Designing an antibody Fv against a Sphingomonas peptidase M15A domain

The target is a peptidase M15A C-terminal domain-containing protein from Sphingomonas lacunae. Its site spans the face of a helix, nearby loops, a little strand and the partly helical end of the chain.

Target sequence: MKLVKEEAIPAVGRVEVASAFRLEALNACSKGASNSRHLTFAALDLIPLDQPDTVTSFTKLCARWRQAGARSKWGLGAYYDPAKPQHNQVARFHVDGTGWRTWGFSYGRASSGCNSL

Starting binder: VH: EVQLVESGGGLVQPGGSLRLSCVASGLTISNYYMSWVRQAPGKGLEWVSAINGYVGVTYYSDSVKGRFTISRDSSMNTLYLQMDSLRVEDTAVYFCAREGLYVDKEGRHYIRFLAYWGQGTLVTVSS VL: QSVVTQPPSVSAAPGQKVTISCSGGSFDDDDYFISWYQQLPGTAPKLLIYDNSKRASGIPDRFSGSKSGTSATLDITGLQTGDEADYYCGTLDLLTARWVFGGGTKLTVL

The two are predicted to dock like this:
Amino acid sequence: MKLVKEEAIPAVGRVEVASAFRLEALNACSKGASNSRHLTFAALDLIPLDQPDTVTSFTKLCARWRQAGARSKWGLGAYYDPAKPQHNQVARFHVDGTGWRTWGFSYGRASSGCNSL
Amino acid sequence: EVQLVESGGGLVQPGGSLRLSCVASGLTISNYYMSWVRQAPGKGLEWVSAINGYVGVTYYSDSVKGRFTISRDSSMNTLYLQMDSLRVEDTAVYFCAREGLYVDKEGRHYIRFLAYWGQGTLVTVSS
Amino acid sequence: QSVVTQPPSVSAAPGQKVTISCSGGSFDDDDYFISWYQQLPGTAPKLLIYDNSKRASGIPDRFSGSKSGTSATLDITGLQTGDEADYYCGTLDLLTARWVFGGGTKLTVL
């Protein structure tokens, strides 16, 4: 996935794939002539491997995401909650290519970890 | 109790350099955004630069990017602004500010604001 | 570059109410939060209001803030001569992590 190579890895180093959202849609699009959903790259949940803690991971991801800007079309799920440390044990983040936006645990922009970082 | 004290302002010629310092007491600068905000004589507030308190990621206004460098020394509880290639339009009082963070009890809103301000230090850039 | 607009001046008599407005194109987004700052003559800015309507510690309740649509307001009731100052609204642009201030409003107490 181009966004992982060009944005996520430069920000946080190596990553592990925790889950892949759109592999079923890619598999269903066997003939290549389809609606735009079938041509979209997979969405991925990732975990940084090279960072010391969750706050460092998301601080770097959020900064990179801001720098990338609207042309990147980088959707960033920043699952960090400064009020609930138990939710921050693993730096799980989401990457997709559906537009330059960010969200957090409530799947809305207001809960994005980037708002505090 | 809680204080931010700026220093290092003065008179400098165009093209010159200055380094501003902001010493915090009664509060830590670690884990908080710190900002420089300036005010030209008779003008409004203009945000200049900020640094993240965790990793030290930096941000700059377009008017100073490439000429100014924000930094910190957490062991000295001190924020810096290195100002290079100074221009007449950089003439201003420079304020140091530490952000606060409000987190709503349901964890839905993470809100930043400029909670603490220093007294300012005057930078005059003149031939 | 976001533009945040304030009237350059407002005035009212002691004991009266004054309203200072602040407008911006992004303010109708629920993810933009307004803070208000008071700058007394010859002094540094001081936080009055954050999160659109929450008073900072020590700020009396005659200062109040609100946001609706593309506009935010600071209301000051029971106006005192010591309220004569410049007032700024500010917001963090969440997309760029840059602060943007209004141009400031000079309050004169007559």

Numbering runs sequentially along each chain, and binder residues are marked VH or VL. All structures here are modeled, so read every effect on binding as a prediction rather than a measurement.

Which direction does predicted binding move with VH V103N/H109Y? Sharply downward from the starting design. There, VH Val103 lies against target Pro82 and Ala83, and VH His109, also in CDR-H3, meets target Ala110. The variant has no reliable pose. Polar asparagine may suit the small nonpolar patch poorly, but either change could be responsible.

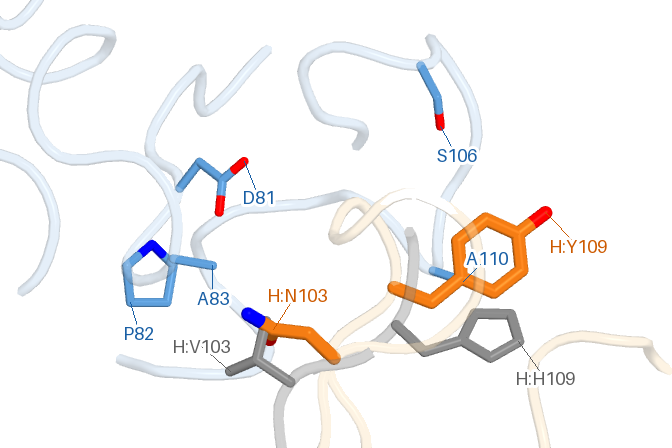
VH V103N/H109Y near target Pro82, Ala83 and Ala110, with old side chains gray, new ones orange and target residues blue. Here and below, any dashes link polar atoms that lie close in one sampled model; the discussion ignores those that don't recur across predictions.

Suppose VH R108Y/VL L94F were present. Would the design be a poorer binder? No, it is predicted to be a far better one, and both changes carry forward as the running best. VH Arg108 makes a backbone-to-backbone hydrogen bond with target Ser111, whereas the tyrosine rests against target Asp81, Phe105, Ser106 and Ser111. In CDR-L3, VL Leu94 touches target Asn115. Phenylalanine keeps that contact, reaches target Trp65, Thr102, Arg109 and Cys114, and hydrogen-bonds through its backbone to target Arg66. Both rings probably help by covering more surface, though their contributions cannot be separated.

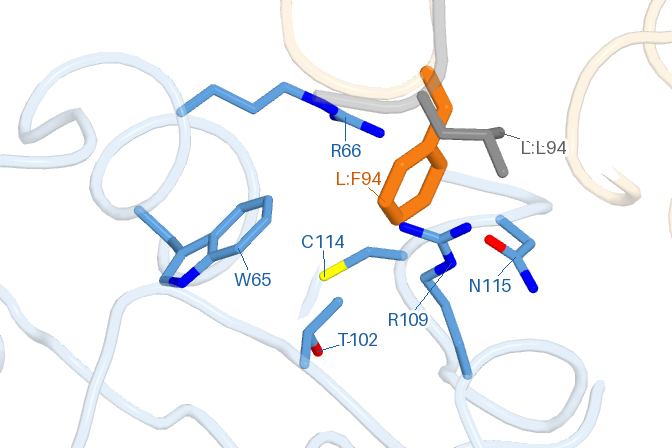
VL L94F among target Trp65, Arg66, Thr102, Arg109, Cys114 and Asn115.

Would the VH N52I design bind less well than the running best? Yes, far less well, by prediction. VH Asn52 in CDR-H2 sits against target Thr59 on the helix, and with isoleucine no convincing complex emerges. A branched, nonpolar side chain may fit badly where the compact amide sits.

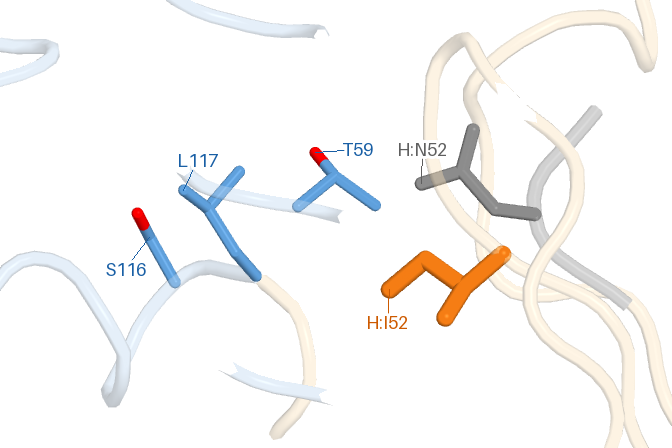
VH N52I laid onto the earlier pose, near target Thr59, Ser116 and Leu117.

True or false: with VH N52I/K105S, the design no longer binds as well as the running best. True, it is expected to bind much less well. In the running best, VH Asn52 meets target Thr59, while VH Lys105 in CDR-H3 only grazes target Ala83 and Lys84. The variant cannot be placed with confidence. VH N52I is damaging alone, so this shows only that the serine does not rescue it.

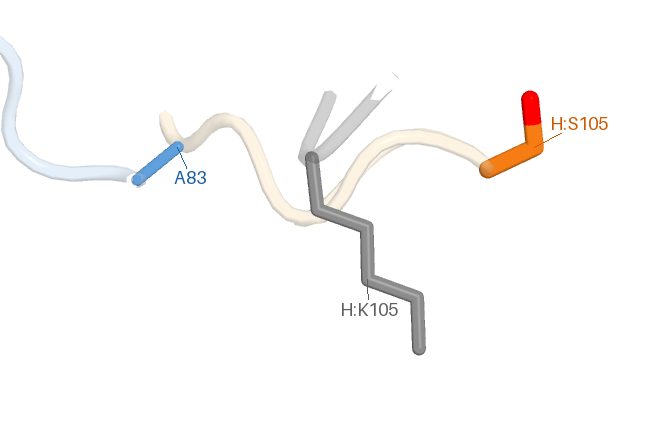
VH K105S overlaid on the earlier pose, beside target Ala83.

Which way does computed binding move with VH Y59N/VL D31Y? Steeply downward. VH Tyr59 in CDR-H2 lies against target Ala63 and Arg66 and hydrogen-bonds to the latter. VL Asp31 in CDR-L1 forms a salt bridge with target Arg109. The variant lacks a dependable pose, and losing either the ring or the negative charge could explain the drop.

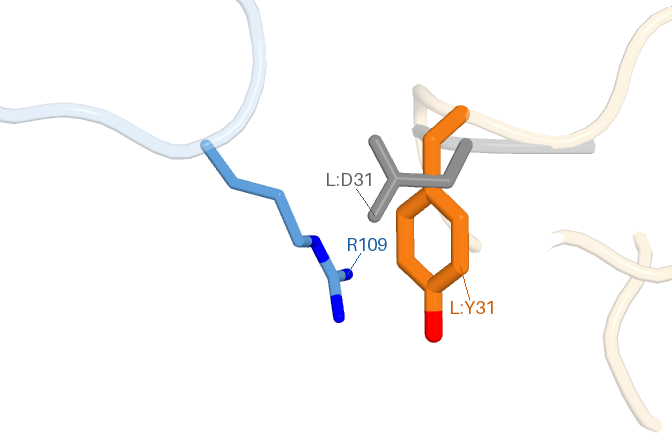
VL D31Y laid onto the earlier pose, beside target Arg109.

Suppose VL R98Q were present. Would the design be a poorer binder? Yes, a much poorer one in the prediction. VL Arg98 in CDR-L3 has no consistent contact with the target, yet glutamine leaves the binding pose uncertain. The contacts do not explain this result.

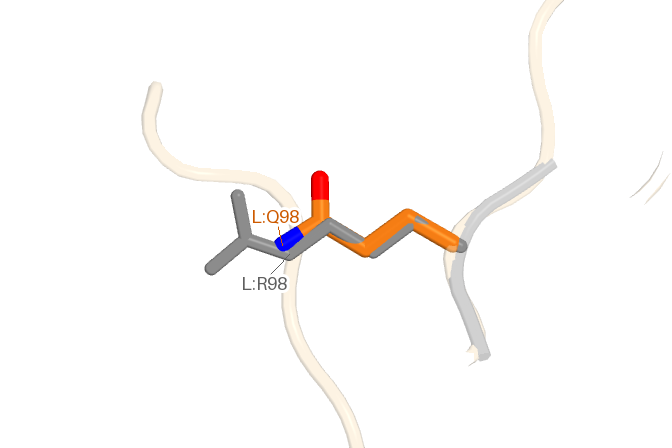
VL R98Q overlaid on the earlier pose, with no target residue close enough to draw.

Would the VH L101V design bind less well than the running best? Yes, its modeled binding is far weaker. VH Leu101 in CDR-H3 touches target Ser116, and the valine design has no trustworthy pose. Valine is still nonpolar but is shorter and branches nearer the backbone, which suggests that reach or shape matters.

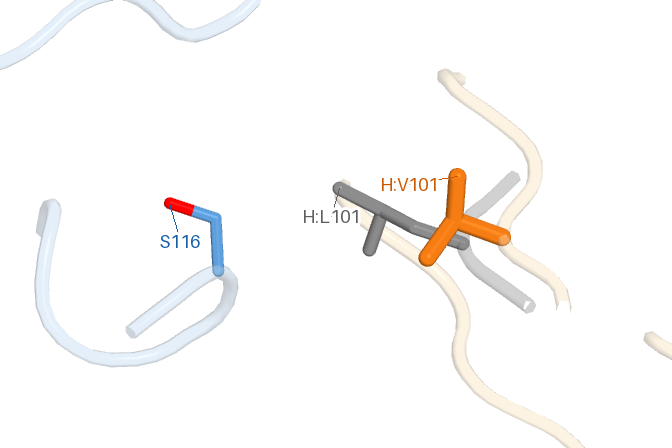
VH L101V beside target Ser116.

True or false: with VH Y59D/VL F94D, the design no longer binds as well as the running best. True, predicted binding falls a long way. The changes remove the VH ring on target Ala63 and Arg66 and the VL ring on the patch around target Thr102, Arg109 and Asn115. No reliable pose remains. Aspartate might seem a natural partner for those arginines, but the added charges apparently cannot replace the aromatic packing.

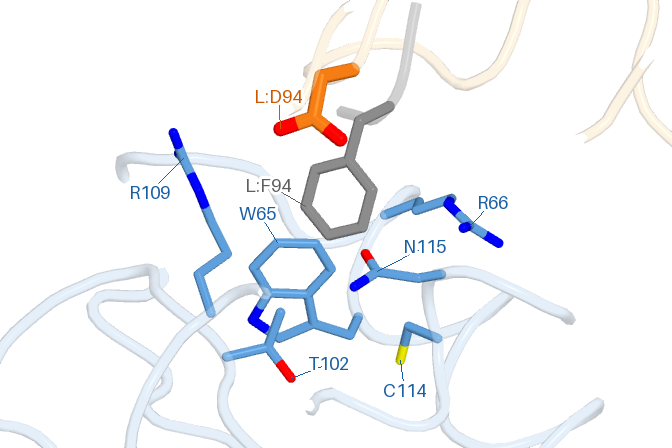
VL F94D laid onto the earlier pose, among target Trp65, Arg66, Thr102, Arg109 and Asn115.

Which direction does predicted binding move with VH V57S/Y108M? Downward, by a wide margin. VH Val57 in CDR-H2 rests on target Thr59, Lys60 and Ala63, and VH Tyr108 covers target Asp81, Phe105, Ser106 and Ser111. The variant's placement is uncertain. Serine offers less nonpolar surface and methionine lacks a flat ring, so either may weaken the fit.

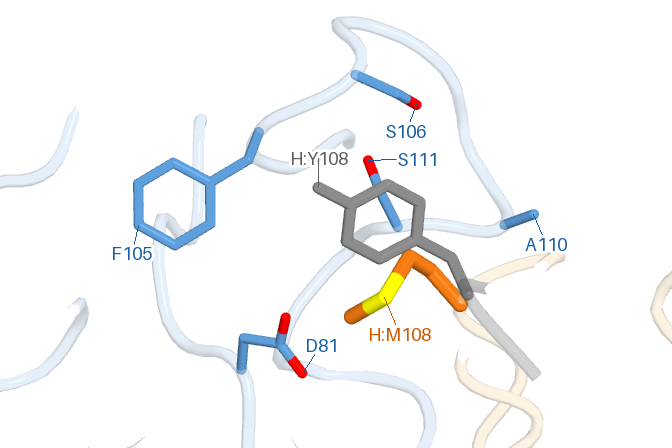
VH Y108M overlaid on the earlier pose, near target Asp81, Phe105, Ser106 and Ser111.

Suppose VH I111V were present. Would the design be a poorer binder? No, it is predicted to be a better one, and the change joins the running best. Neither isoleucine nor valine at this CDR-H3 position touches the target consistently, so the contacts do not explain the gain. The smaller side chain might help the loop settle.

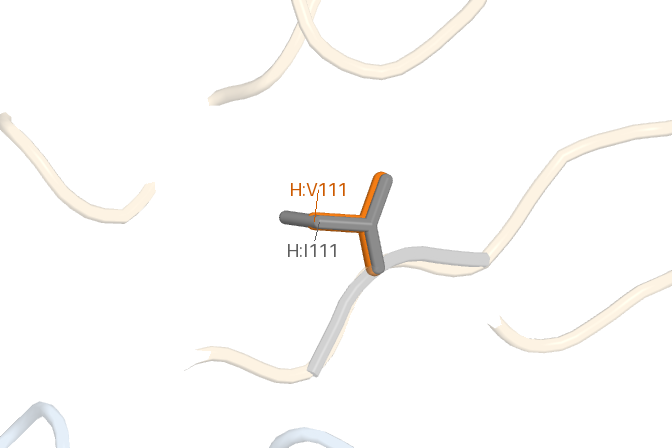
VH I111V, with no target residue close enough to draw.

Would the VH Y110R/VL L95E design bind less well than the running best? Yes, it is expected to bind far less well. VH Tyr110 hydrogen-bonds to target Asp81 and lies against target Pro82, Ser111, Asn115 and Ser116. Arginine keeps that packing but bonds instead to the backbone of target Tyr80 and Ser111. VL Glu95 still meets target Trp100, placing a charge where leucine offers a nonpolar surface. Elsewhere, VH Val57 loses target Lys60 and VH Val103 loses target Ala83. Similar neighbors may hide poorer chemistry, though neither change is tested alone.

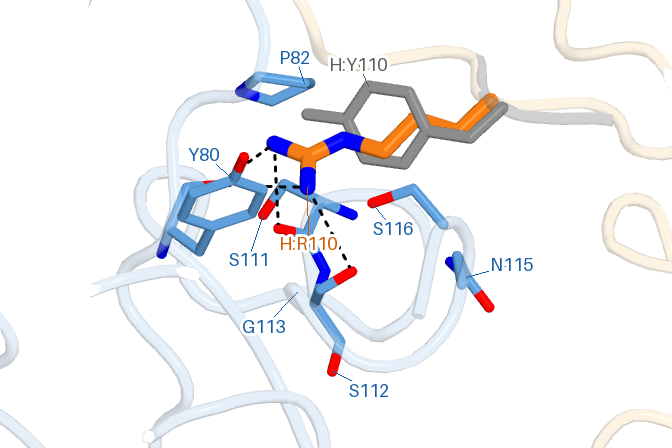
VH Y110R among target Tyr80, Pro82, Ser111, Asn115 and Ser116.

True or false: with VL A97L, the design no longer binds as well as the running best. True, computed binding is much weaker. VL Ala97 in CDR-L3 sits against target Arg66, and the leucine design finds no convincing pose. There may be too little room for the larger side chain.

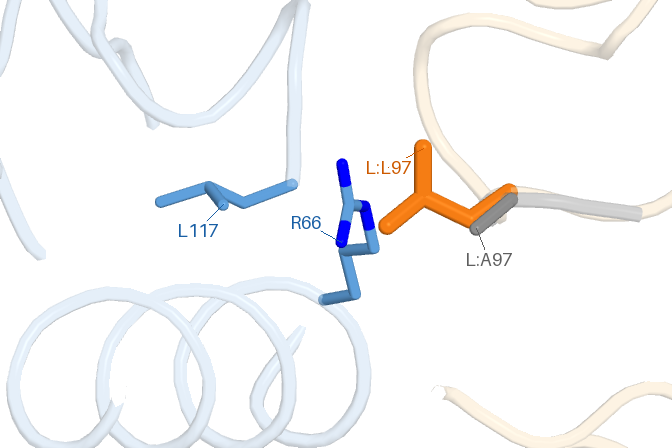
VL A97L laid onto the earlier pose, near target Arg66 and Leu117.

Which way does modeled binding move with VH Y33D/Y110L? Far downward. VH Tyr33 in CDR-H1 lies against target Leu117 and hydrogen-bonds to its backbone, while VH Tyr110 bonds to target Asp81 and covers the patch around target Pro82. The variant cannot be placed reliably. Losing both rings and their hydroxyls is a plausible cause, with the share of each unknown.

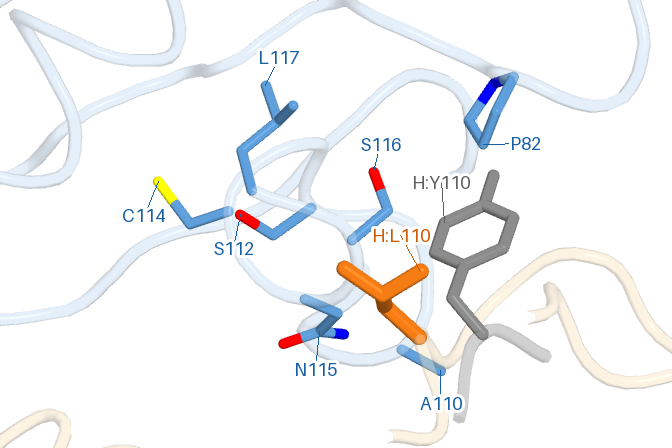
VH Y110L overlaid on the earlier pose, near target Pro82, Asn115 and Ser116.

Suppose VH V103T/Y110H were present. Would the design be a poorer binder? Yes, a far poorer one, by prediction. VH Thr103 only brushes target Pro82 and Ala83, where valine packs. VH His110 keeps target Pro82 but loses the bond to target Asp81 and the contacts with target Ser111, Asn115 and Ser116. The pose shifts, and VH Val55 and Val57 both lose target Lys60. Together the changes seem to loosen the interface beyond their own loop.

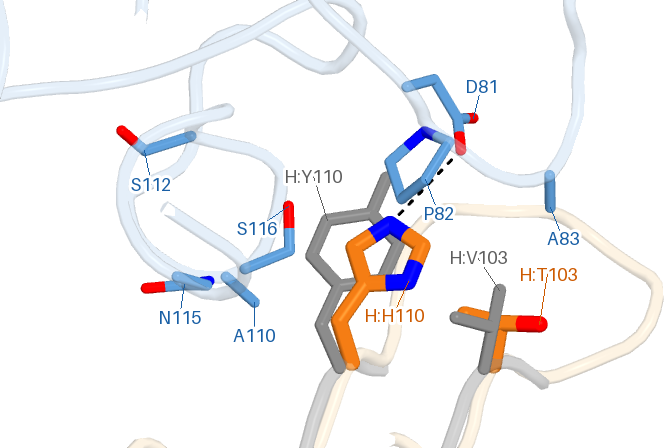
VH V103T/Y110H near target Asp81, Pro82, Ala83, Asn115 and Ser116.

Would the VH L101S design bind less well than the running best? Yes, its predicted binding is much poorer. Serine gives up leucine's steady contact with target Ser116. VH Val103 also loses target Pro82, and VH Tyr108 loses target Phe105. Taken with the valine result, this suggests that leucine's size and shape help seat CDR-H3.

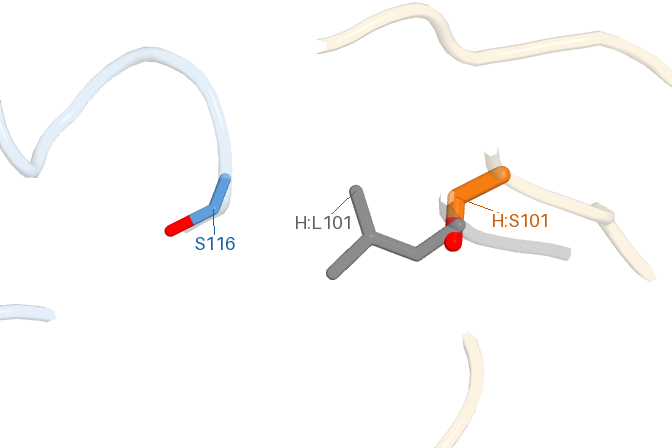
VH L101S beside target Ser116.

True or false: with VH Y33L, the design no longer binds as well as the running best. True, it is expected to bind far less well. Leucine only skims target Ser116 and Leu117 and cannot make tyrosine's hydrogen bond to the Leu117 backbone. CDR-H3 gains contacts with target Pro82, Ser111 and Ser112, but VH Val57 loses target Lys60, and VH Tyr59 stops packing against target Ala63 and Arg66. The reach and hydroxyl of VH Tyr33 probably help position the binder.

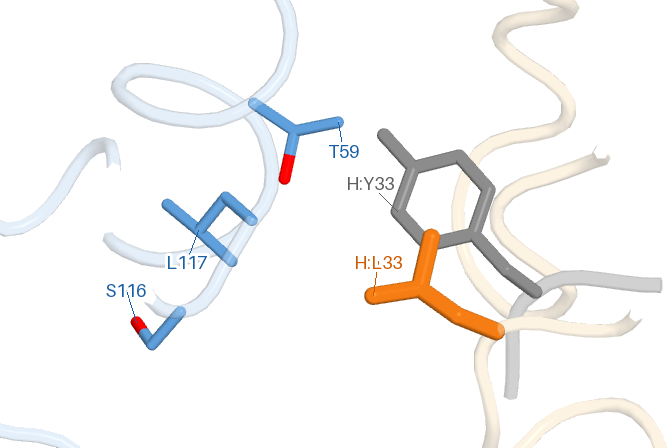
VH Y33L near target Thr59, Ser116 and Leu117.

The best design overall carries VH R108Y/I111V and VL L94F. It is predicted to bind far better than the start, and its interface is modeled with confidence.

Final binder: VH: EVQLVESGGGLVQPGGSLRLSCVASGLTISNYYMSWVRQAPGKGLEWVSAINGYVGVTYYSDSVKGRFTISRDSSMNTLYLQMDSLRVEDTAVYFCAREGLYVDKEGYHYVRFLAYWGQGTLVTVSS VL: QSVVTQPPSVSAAPGQKVTISCSGGSFDDDDYFISWYQQLPGTAPKLLIYDNSKRASGIPDRFSGSKSGTSATLDITGLQTGDEADYYCGTLDFLTARWVFGGGTKLTVL

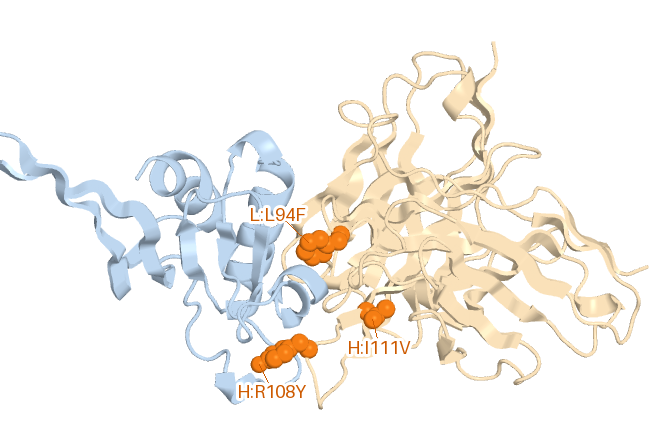
The whole final complex, with the target pale blue, the binder pale orange and the side chains that differ from the start as orange spheres.

For this target, the predictions favor broad aromatic contact. Tyrosine at VH 108 by target Phe105 and phenylalanine at VL 94 by target Thr102, Arg109 and Asn115 help as a pair. Tyrosines that both pack and hydrogen-bond are favored at VH 33 by target Leu117, VH 59 by target Arg66 and VH 110 by target Asp81 and Pro82, though only VH 33 is tested alone.

Around these rings, single changes support keeping VH Asn52, VH Leu101 and the small VL Ala97, along with VH Val111 and VL Arg98, which matter without steady target contact. Paired changes give weaker support for nonpolar VH Val57, VH Val103 and VL Leu95, and for acidic VL Asp31 opposite target Arg109. The predictions argue against trading the interface rings for small or charged side chains, shortening VH Leu101, or placing larger aliphatic groups at VH 52 and VL 97.